Reading a minibinder's interface with YtxJ

The target is the bacillithiol system protein YtxJ from Halobacillus, or possibly one domain of it: MSIQLLKTKEEFAKVLNNEPIFFLLKHSLTCPISATAESEYEQYSQHSKIPCYELFVQDARELSNQVASDFEVRHQSPQAILFKDQQVAWHDSHGKLTKERLKHAAVEE

The starting design is a 74-residue minibinder: SIKMKIKRIAKAIVDDIREATNDVNIYLDLKEKGGPSDDEEESIVWLKISISLYMAAARMHAAMLEAAIDEYNQ

Modelled complex:
């Protein structure tokens, strides 16, 4: 069980401060690319030891914008971001979000 | 309420266009830069697809908004 939803800046701040490494997926409910990316992310999360979080861009716009601004990662949706030691180690977007790329990022970053 | 439905659909249109416009800006920056890497070429392909899909969503939401306004006027 596995993917945890973040809605607020306060929830994200707790994760950032408490998890030495984690993934965040930004996605939407209505975009087919987001649905595919969510499926890949879910498959990855089932066997990952790295905590996996998500936000829905349309429901958490302020959080989504703050992540982009604070970490200087240009917003995209869907977008996966790997945080390591409170910094962005890797990100990718759209149909490039595959289980294989998530695994590779987790190992190499 | 139908009033809340109208507001939610109107917001959905704004959200669709916002995502599409964001994708357009990234796409144009990559094209202006020139000489894209293989990874950047893959991104360009997906950006074009993403733009098309968000624009299709905006058209769908626009049709839904018109229907909701018609319902409200009944």
């Amino acid at each position: 069980m596995s993917i945890q939803l973040l809605k607020t800046k306060e929830e994200f701040a707790k994760v950032l401060n408490n998890e030495p490494i984690f993934f965040l997926l930004k996605h939407s409910l209505t975009c087919p690319i987001s649905a595919t990316a969510e499926s890949e992310y879910e498959q990855y999360s089932q066997h990952s030891k790295i905590p996996c979080y998500e936000l829905f861009v349309q429901d958490a716009r302020e959080l989504s914008n703050q992540v982009a601004s604070d970490f200087e990662v240009r917003h995209q949706s869907p977008q996966a971001i790997l945080f390591k030691d409170q910094q962005v180690a890797w990100h990718d977007s759209h149909g490039k979000l595959t289980k294989e790329r998530l695994k590779h990022a987790a190992v190499e970053e | 309420s139908i009033k809340m439905k109208i507001k939610r659909i109107a917001k959905a249109i704004v959200d669709d266009i916002r995502e599409a416009t964001n994708d357009v800006n990234i796409y144009l920056d990559l094209k202006e830069k020139g000489g894209p890497s293989d990874d950047e070429e893959e991104s360009i392909v997906w950006l074009k697809i993403s733009i098309s899909l968000y624009m299709a969503a905006a058209r769908m939401h626009a049709a839904m908004l018109e229907a909701a306004i018609d319902e409200y006027n009944q």

The binder meets the target with two helices. Along the first, its Asp15 and Glu19 form salt bridges with the target's Arg61, while its Ile26 and Asp29 lie against the target's Arg74. Along the second, its Trp46 and Leu47 rest on the target's His94, and its Asp39, Glu42 and Ser43 gather around the target's Lys96.

All structures and binding outcomes here are computational estimates, and none has been measured. Each round makes one substitution in the incumbent, the best design so far, and is judged against it.

Q: What does D23E do to the strength of the complex?

A: It strengthens it, by prediction. The binder's Asp23, on the first helix, only grazes the target's His94. Glutamate keeps the charge and adds a methylene, and it hydrogen-bonds to His94 and to the backbone of the target's Ser77. That reach seems to outweigh losses elsewhere: the binder's Asn22 drops its hydrogen bond to the target's His75 backbone, and its Leu53 leaves the target's Pro32. D23E is carried forward in the new incumbent.

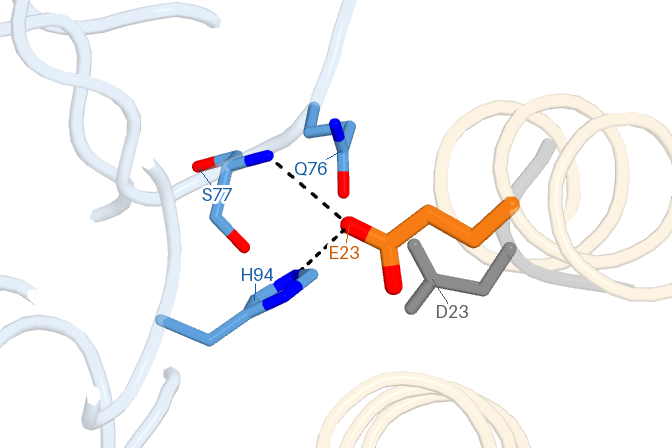
D23E beside the target's Gln76, Ser77 and His94, with the old side chain gray, the new one orange and target residues blue. Throughout, dashed lines are the polar contacts of just the one model drawn; the text counts only contacts that most of the models share.

Q: Does Y54L disrupt the binder's association with the target?

A: No, predicted association is about the same. On the second helix, the binder's Tyr54 packs against the target's Cys31 and hydrogen-bonds to its Ser77. Leucine, shorter and without a hydroxyl, makes no lasting contact. The contacts do not explain why this costs so little. The incumbent keeps tyrosine.

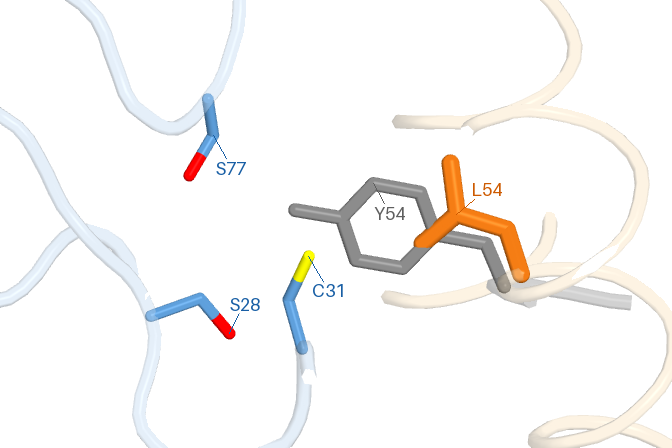
Y54L near the target's Ser28, Cys31 and Ser77.

Q: E19R: keep or toss, binding-wise?

A: Toss; predicted binding is far worse. The binder's Glu19 pairs with the target's Arg61 and hydrogen-bonds to its His75. With arginine there, the binder cannot be placed reliably on the target. A likely cause is the reversed charge, which would set one arginine against another.

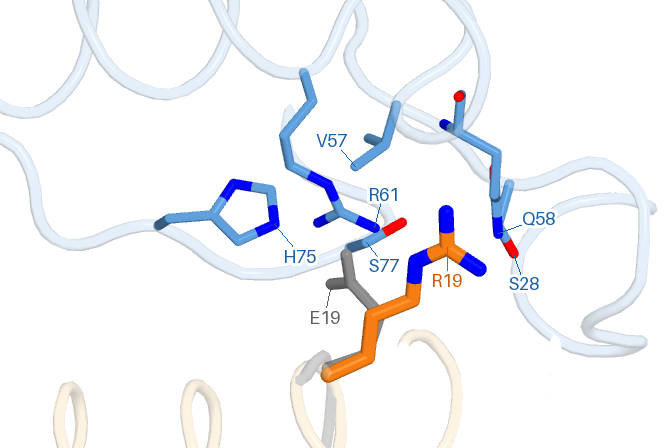
E19R laid onto the earlier design's pose, with target residues including Arg61, His75 and Ser77.

Q: What does R18W do to the strength of the complex?

A: Nothing notable is predicted. The binder's Arg18, on the first helix, sits near the like charge of the target's Arg61. Tryptophan removes that pairing and lies against the target's Arg61, Asn65 and His75. Elsewhere, the binder's Leu53 regains the target's Pro32, but its Tyr54 loses a hydrogen bond to the target's Ser77. Gains and losses may cancel, and the incumbent stands.

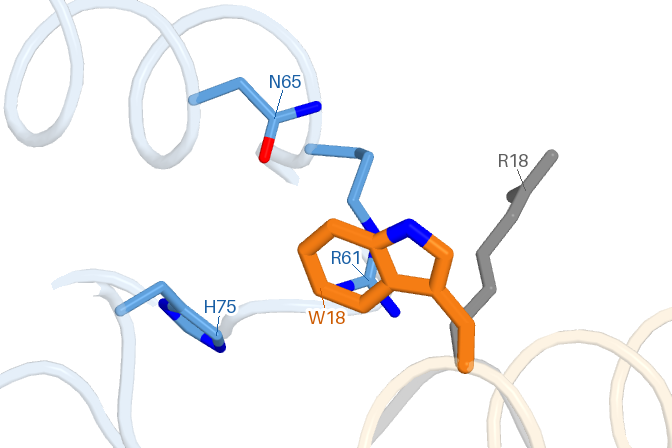
R18W with the target's Arg61, Asn65 and His75.

Q: Does E19S disrupt the binder's association with the target?

A: Yes, association is predicted to weaken. Serine gives up the links from the binder's Glu19 to the target's Arg61 and His75, and contacts at binder positions 15, 23 and 54 slip too. Since a neutral replacement also hurts, though less than arginine, the acid itself appears to contribute.

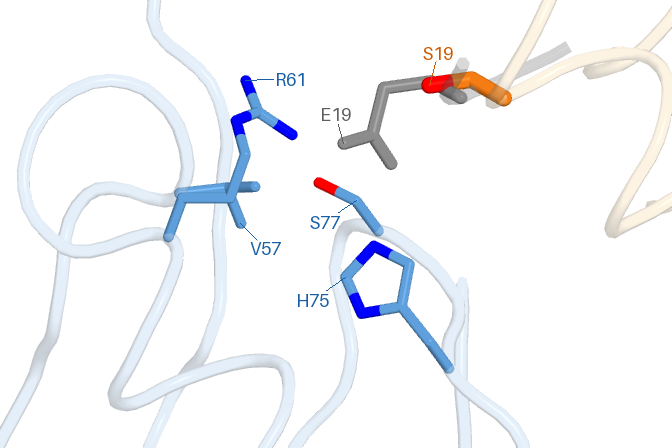
E19S with the target's Val57, Arg61, His75 and Ser77.

Q: L53M: keep or toss, binding-wise?

A: Either; predicted binding is essentially unchanged. The binder's Leu53, on the second helix, rests against the target's Ile33. The longer, flexible methionine touches the target's Pro32 as well, but either nonpolar side chain seems adequate for this patch. Leucine stays.

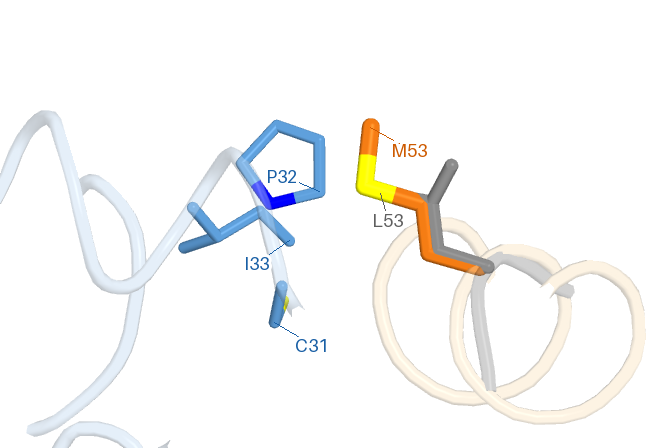
L53M beside the target's Cys31, Pro32 and Ile33.

Q: What does D29N do to the strength of the complex?

A: It weakens the modelled complex. The binder's Asp29, late in the first helix, forms a salt bridge with the target's Arg74, which asparagine merely brushes. The side chains are nearly the same shape, so the lost charge is the probable cause.

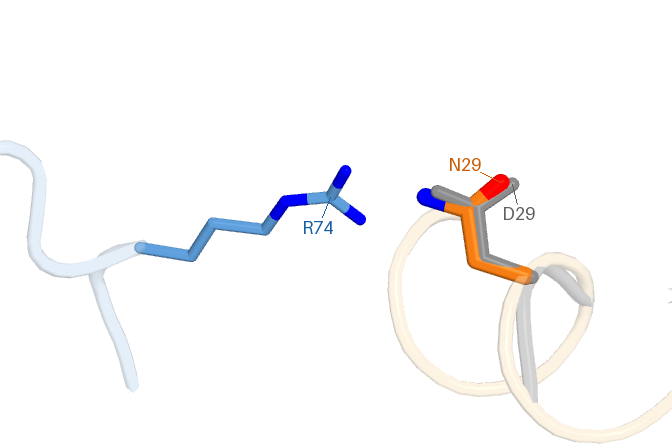
D29N and the target's Arg74.

Q: Does D39I disrupt the binder's association with the target?

A: Yes, computed association suffers. The binder's Asp39, early in the second helix, holds the target's Lys96 through a salt bridge and a backbone hydrogen bond, despite lying near the target's Asp92. Isoleucine keeps no stable contact. The lysine pairing apparently outweighs relief from the nearby acid, even with the binder's Asn22 bonding to the target's His75 backbone again.

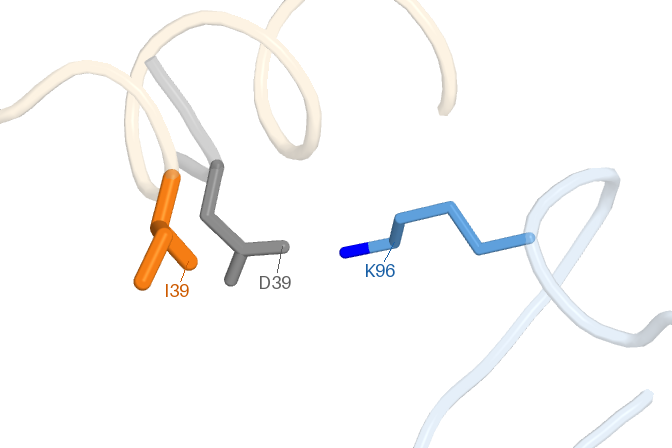
D39I and the target's Lys96.

Q: E23N: keep or toss, binding-wise?

A: Toss; binding is expected to be much worse. The binder's Glu23 hydrogen-bonds to the target's Ser77 backbone and His94, whereas asparagine just skims the target's Gln76 and His94. The binder's Ser50 also loses its hydrogen bond to that histidine. Like the original aspartate, asparagine looks too short, and its missing charge may add to the cost.

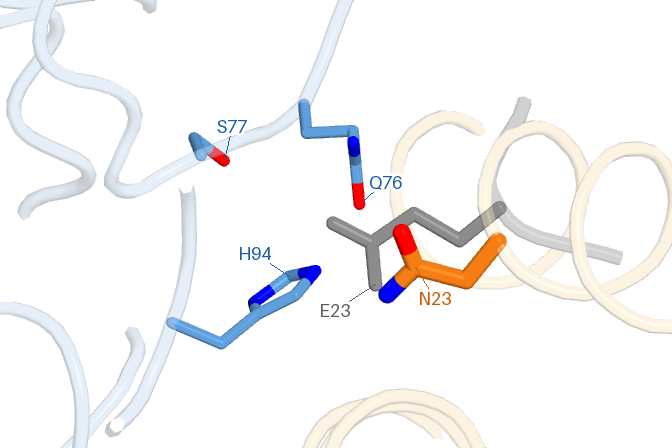
E23N with the target's Gln76, Ser77 and His94.

Q: What does I26D do to the strength of the complex?

A: It greatly weakens it, by prediction. The binder's Ile26, on the first helix, packs against the target's Arg74 and Gln76. Aspartate gains a salt bridge to the former and a hydrogen bond to the latter, but polar links from the binder's Glu23, Glu42 and Ser50 disappear. Charged and polar residues have nonpolar stems, and covering them here seems more useful than bonding to their tips.

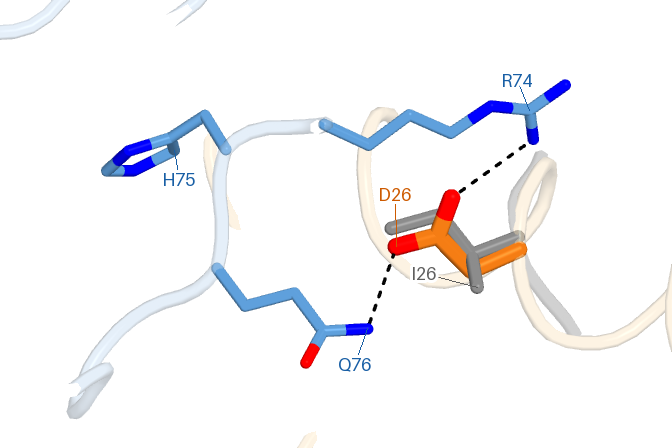
I26D against the target's Arg74, His75 and Gln76.

Q: Does S43L disrupt the binder's association with the target?

A: Yes, predicted association declines. The binder's Ser43, on the second helix, hydrogen-bonds to the target's Lys96. Leucine cannot, and only grazes the target's Gln76, Ser93 and His94. The binder's Glu23 and Asp39 lose hydrogen bonds too, although its Asn22 recovers one. This spot seems to prefer a polar partner for the lysine.

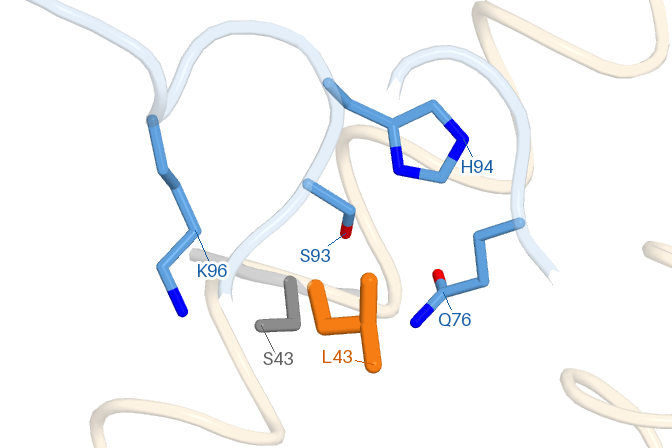
S43L with the target's Gln76, Ser93, His94 and Lys96.

Q: S43G: keep or toss, binding-wise?

A: Toss; modelled binding worsens. Glycine also forfeits the bond to the target's Lys96, while the binder's Asp39 loses its backbone hydrogen bond and its Glu42 parts from the target's Arg101. With both larger and smaller replacements faring worse, the missing polar group is a plausible common cause. Glycine may also loosen the helix.

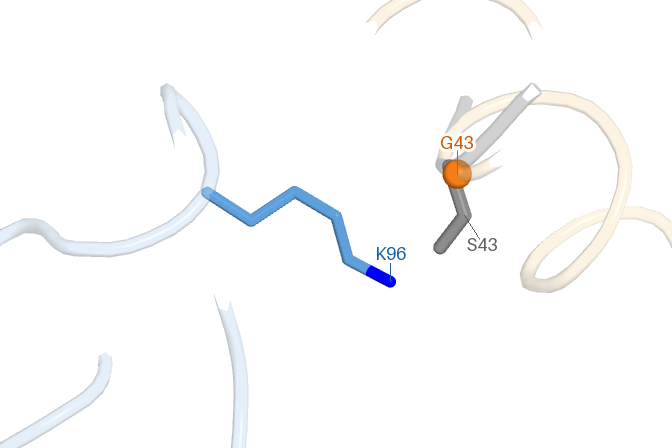
S43G and the target's Lys96.

Q: What does D15K do to the strength of the complex?

A: It sharply weakens the predicted complex. Lysine still lies against the target's Gln58, as the binder's Asp15 does, but the salt bridge to the target's Arg61 is gone. The binder's Glu19 loses its bridge to that arginine too, and its Tyr54 sheds contacts. An added positive charge probably unsettles the whole cluster.

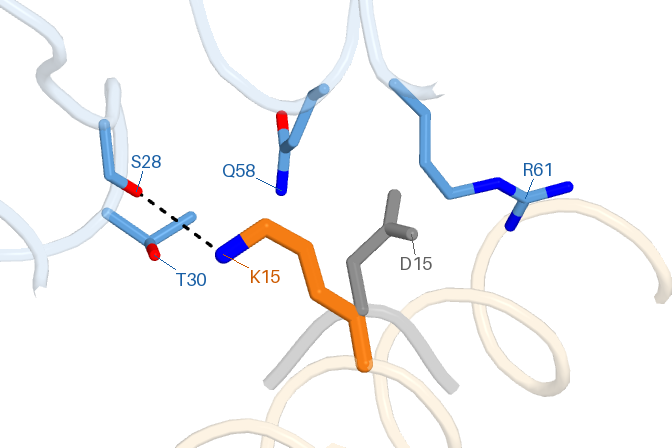
D15K with the target's Ser28, Thr30, Gln58 and Arg61.

Q: Does S43D disrupt the binder's association with the target?

A: No, computed association holds roughly level. Aspartate replaces serine's hydrogen bond to the target's Lys96 with a salt bridge, but sits near the target's acidic Asp92. The binder's Asp39 and Glu42 lose the same links as with glycine. Unlike leucine or glycine, aspartate still engages the lysine, which may explain why it is tolerated. Serine remains.

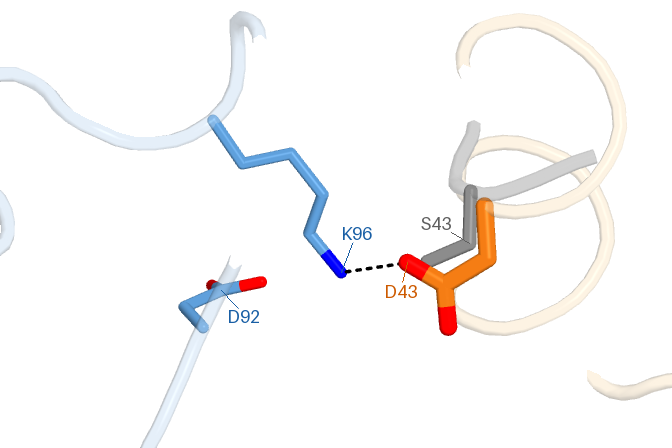
S43D with the target's Asp92 and Lys96.

Q: L47D: keep or toss, binding-wise?

A: Toss; predicted binding falls steeply. The binder's Leu47, on the second helix, lies against the target's His94. The aspartate variant has no dependable docked arrangement, so its contacts cannot be read. Presumably a short, charged side chain is a poor substitute for nonpolar cover over the histidine ring.

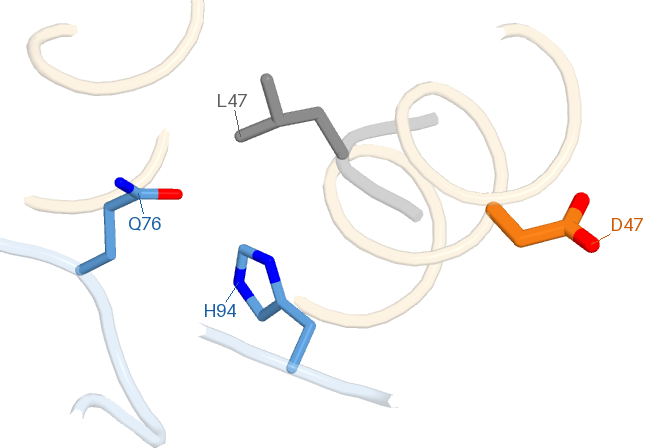
L47D laid onto the earlier design's pose, with the target's Gln76 and His94.

Q: What does W46S do to the strength of the complex?

A: It is expected to weaken it severely. The binder's Trp46 spreads its ring across the target's Ile33, His94, Gly95 and Lys96. With serine, no trustworthy binding position emerges. The broad aromatic surface likely acts as an anchor that so small a residue cannot supply.

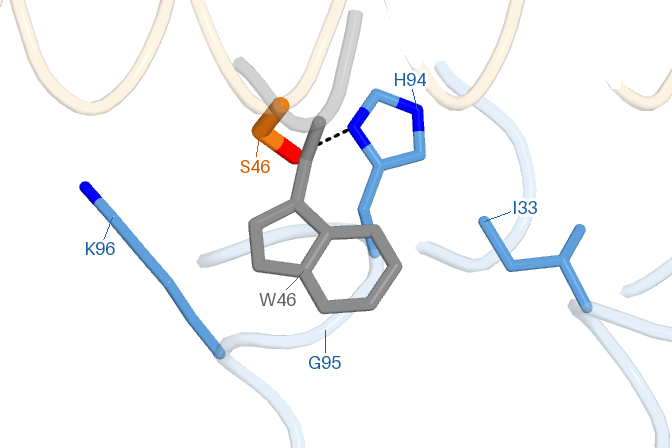
W46S with the target's Ile33, His94, Gly95 and Lys96.

Q: Does S52R disrupt the binder's association with the target?

A: No, predicted association is practically unaffected. Neither serine nor arginine at this position on the binder's second helix keeps contact with the target, which probably explains why the added size and charge pass unnoticed. The incumbent is retained.

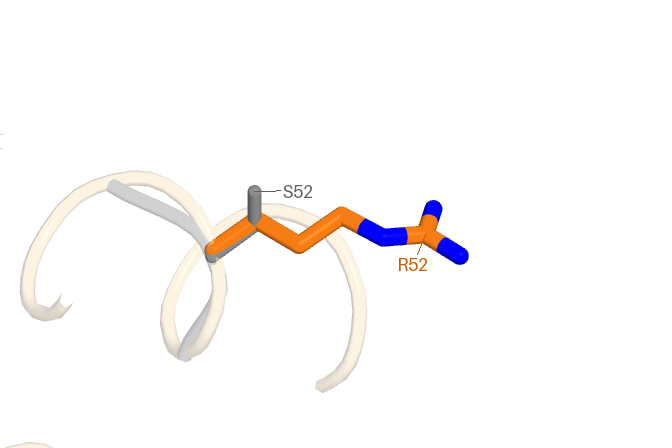
S52R, with no target residue close enough to be drawn.

Q: R18I: keep or toss, binding-wise?

A: Keep; predicted binding improves. Where the binder's Arg18 puts positive charge near the target's Arg61, isoleucine packs against that residue. Tryptophan also removes the charge and packs there, without benefit, so charge relief alone seems insufficient. The compact isoleucine may fit better, as it leaves the other contacts intact. R18I joins D23E in the incumbent.

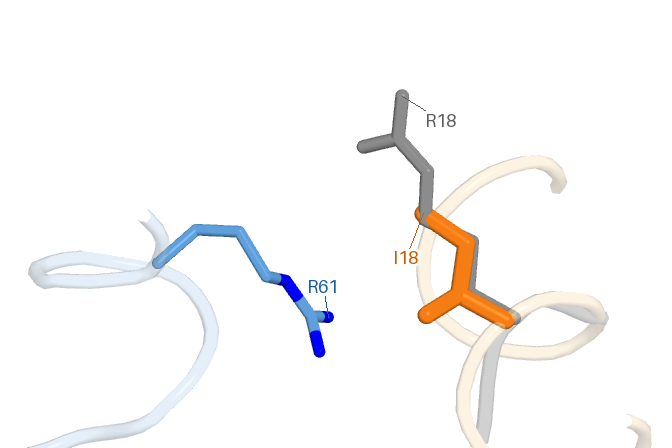
R18I and the target's Arg61.

Q: What does N22S do to the strength of the complex?

A: It strengthens the modelled complex. In the incumbent, the binder's Asn22 only rests against the target's His75. Serine hydrogen-bonds to that histidine's backbone, and the neighbouring binder residue Glu23 now packs against the target's Gln76. The smaller side chain may let the first helix settle more snugly against this loop. N22S is carried forward.

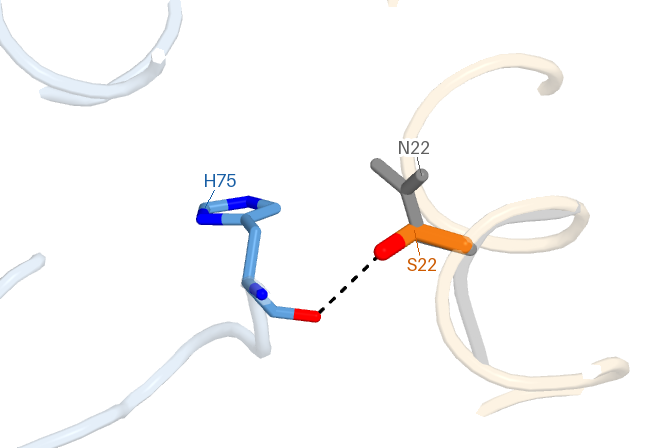
N22S and the target's His75.

The best design overall carries R18I/N22S/D23E and is predicted to bind far better than the start, with a confidently modelled interface: SIKMKIKRIAKAIVDDIIEATSEVNIYLDLKEKGGPSDDEEESIVWLKISISLYMAAARMHAAMLEAAIDEYNQ

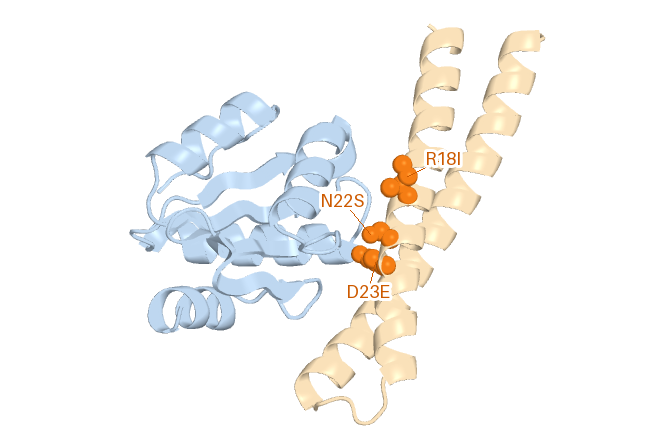
The final complex, with the target pale blue, the binder pale orange and side chains that differ from the start as orange spheres.

What this target wants, according to the predictions, is acids facing its basic residues, combined with well-placed nonpolar cover. On the binder's first helix, they favor Asp15 and Glu19 for the target's Arg61, with a compact nonpolar Ile18 alongside, and Asp29 for the target's Arg74. Against the target loop from Arg74 to Ser77, they favor a small hydrogen-bonding residue at binder position 22, glutamate's reach at 23 and isoleucine's packing at 26.

On the second helix, the predictions favor the binder's large aromatic Trp46 and nonpolar Leu47 over the target's His94. The target's Lys96 is best served by an acid at binder position 39 and a polar partner, serine or aspartate, at 43. Binder positions 52, 53 and 54 tolerate the replacements tried.

The predictions argue against positive charge at binder positions 15 and 19, removing the acids at 19, 29 or 39, shortening 23, shrinking 46, and placing aspartate at 26 or 47. A new contact is no guarantee of a predicted gain, so judge each substitution by what happens across the whole interface.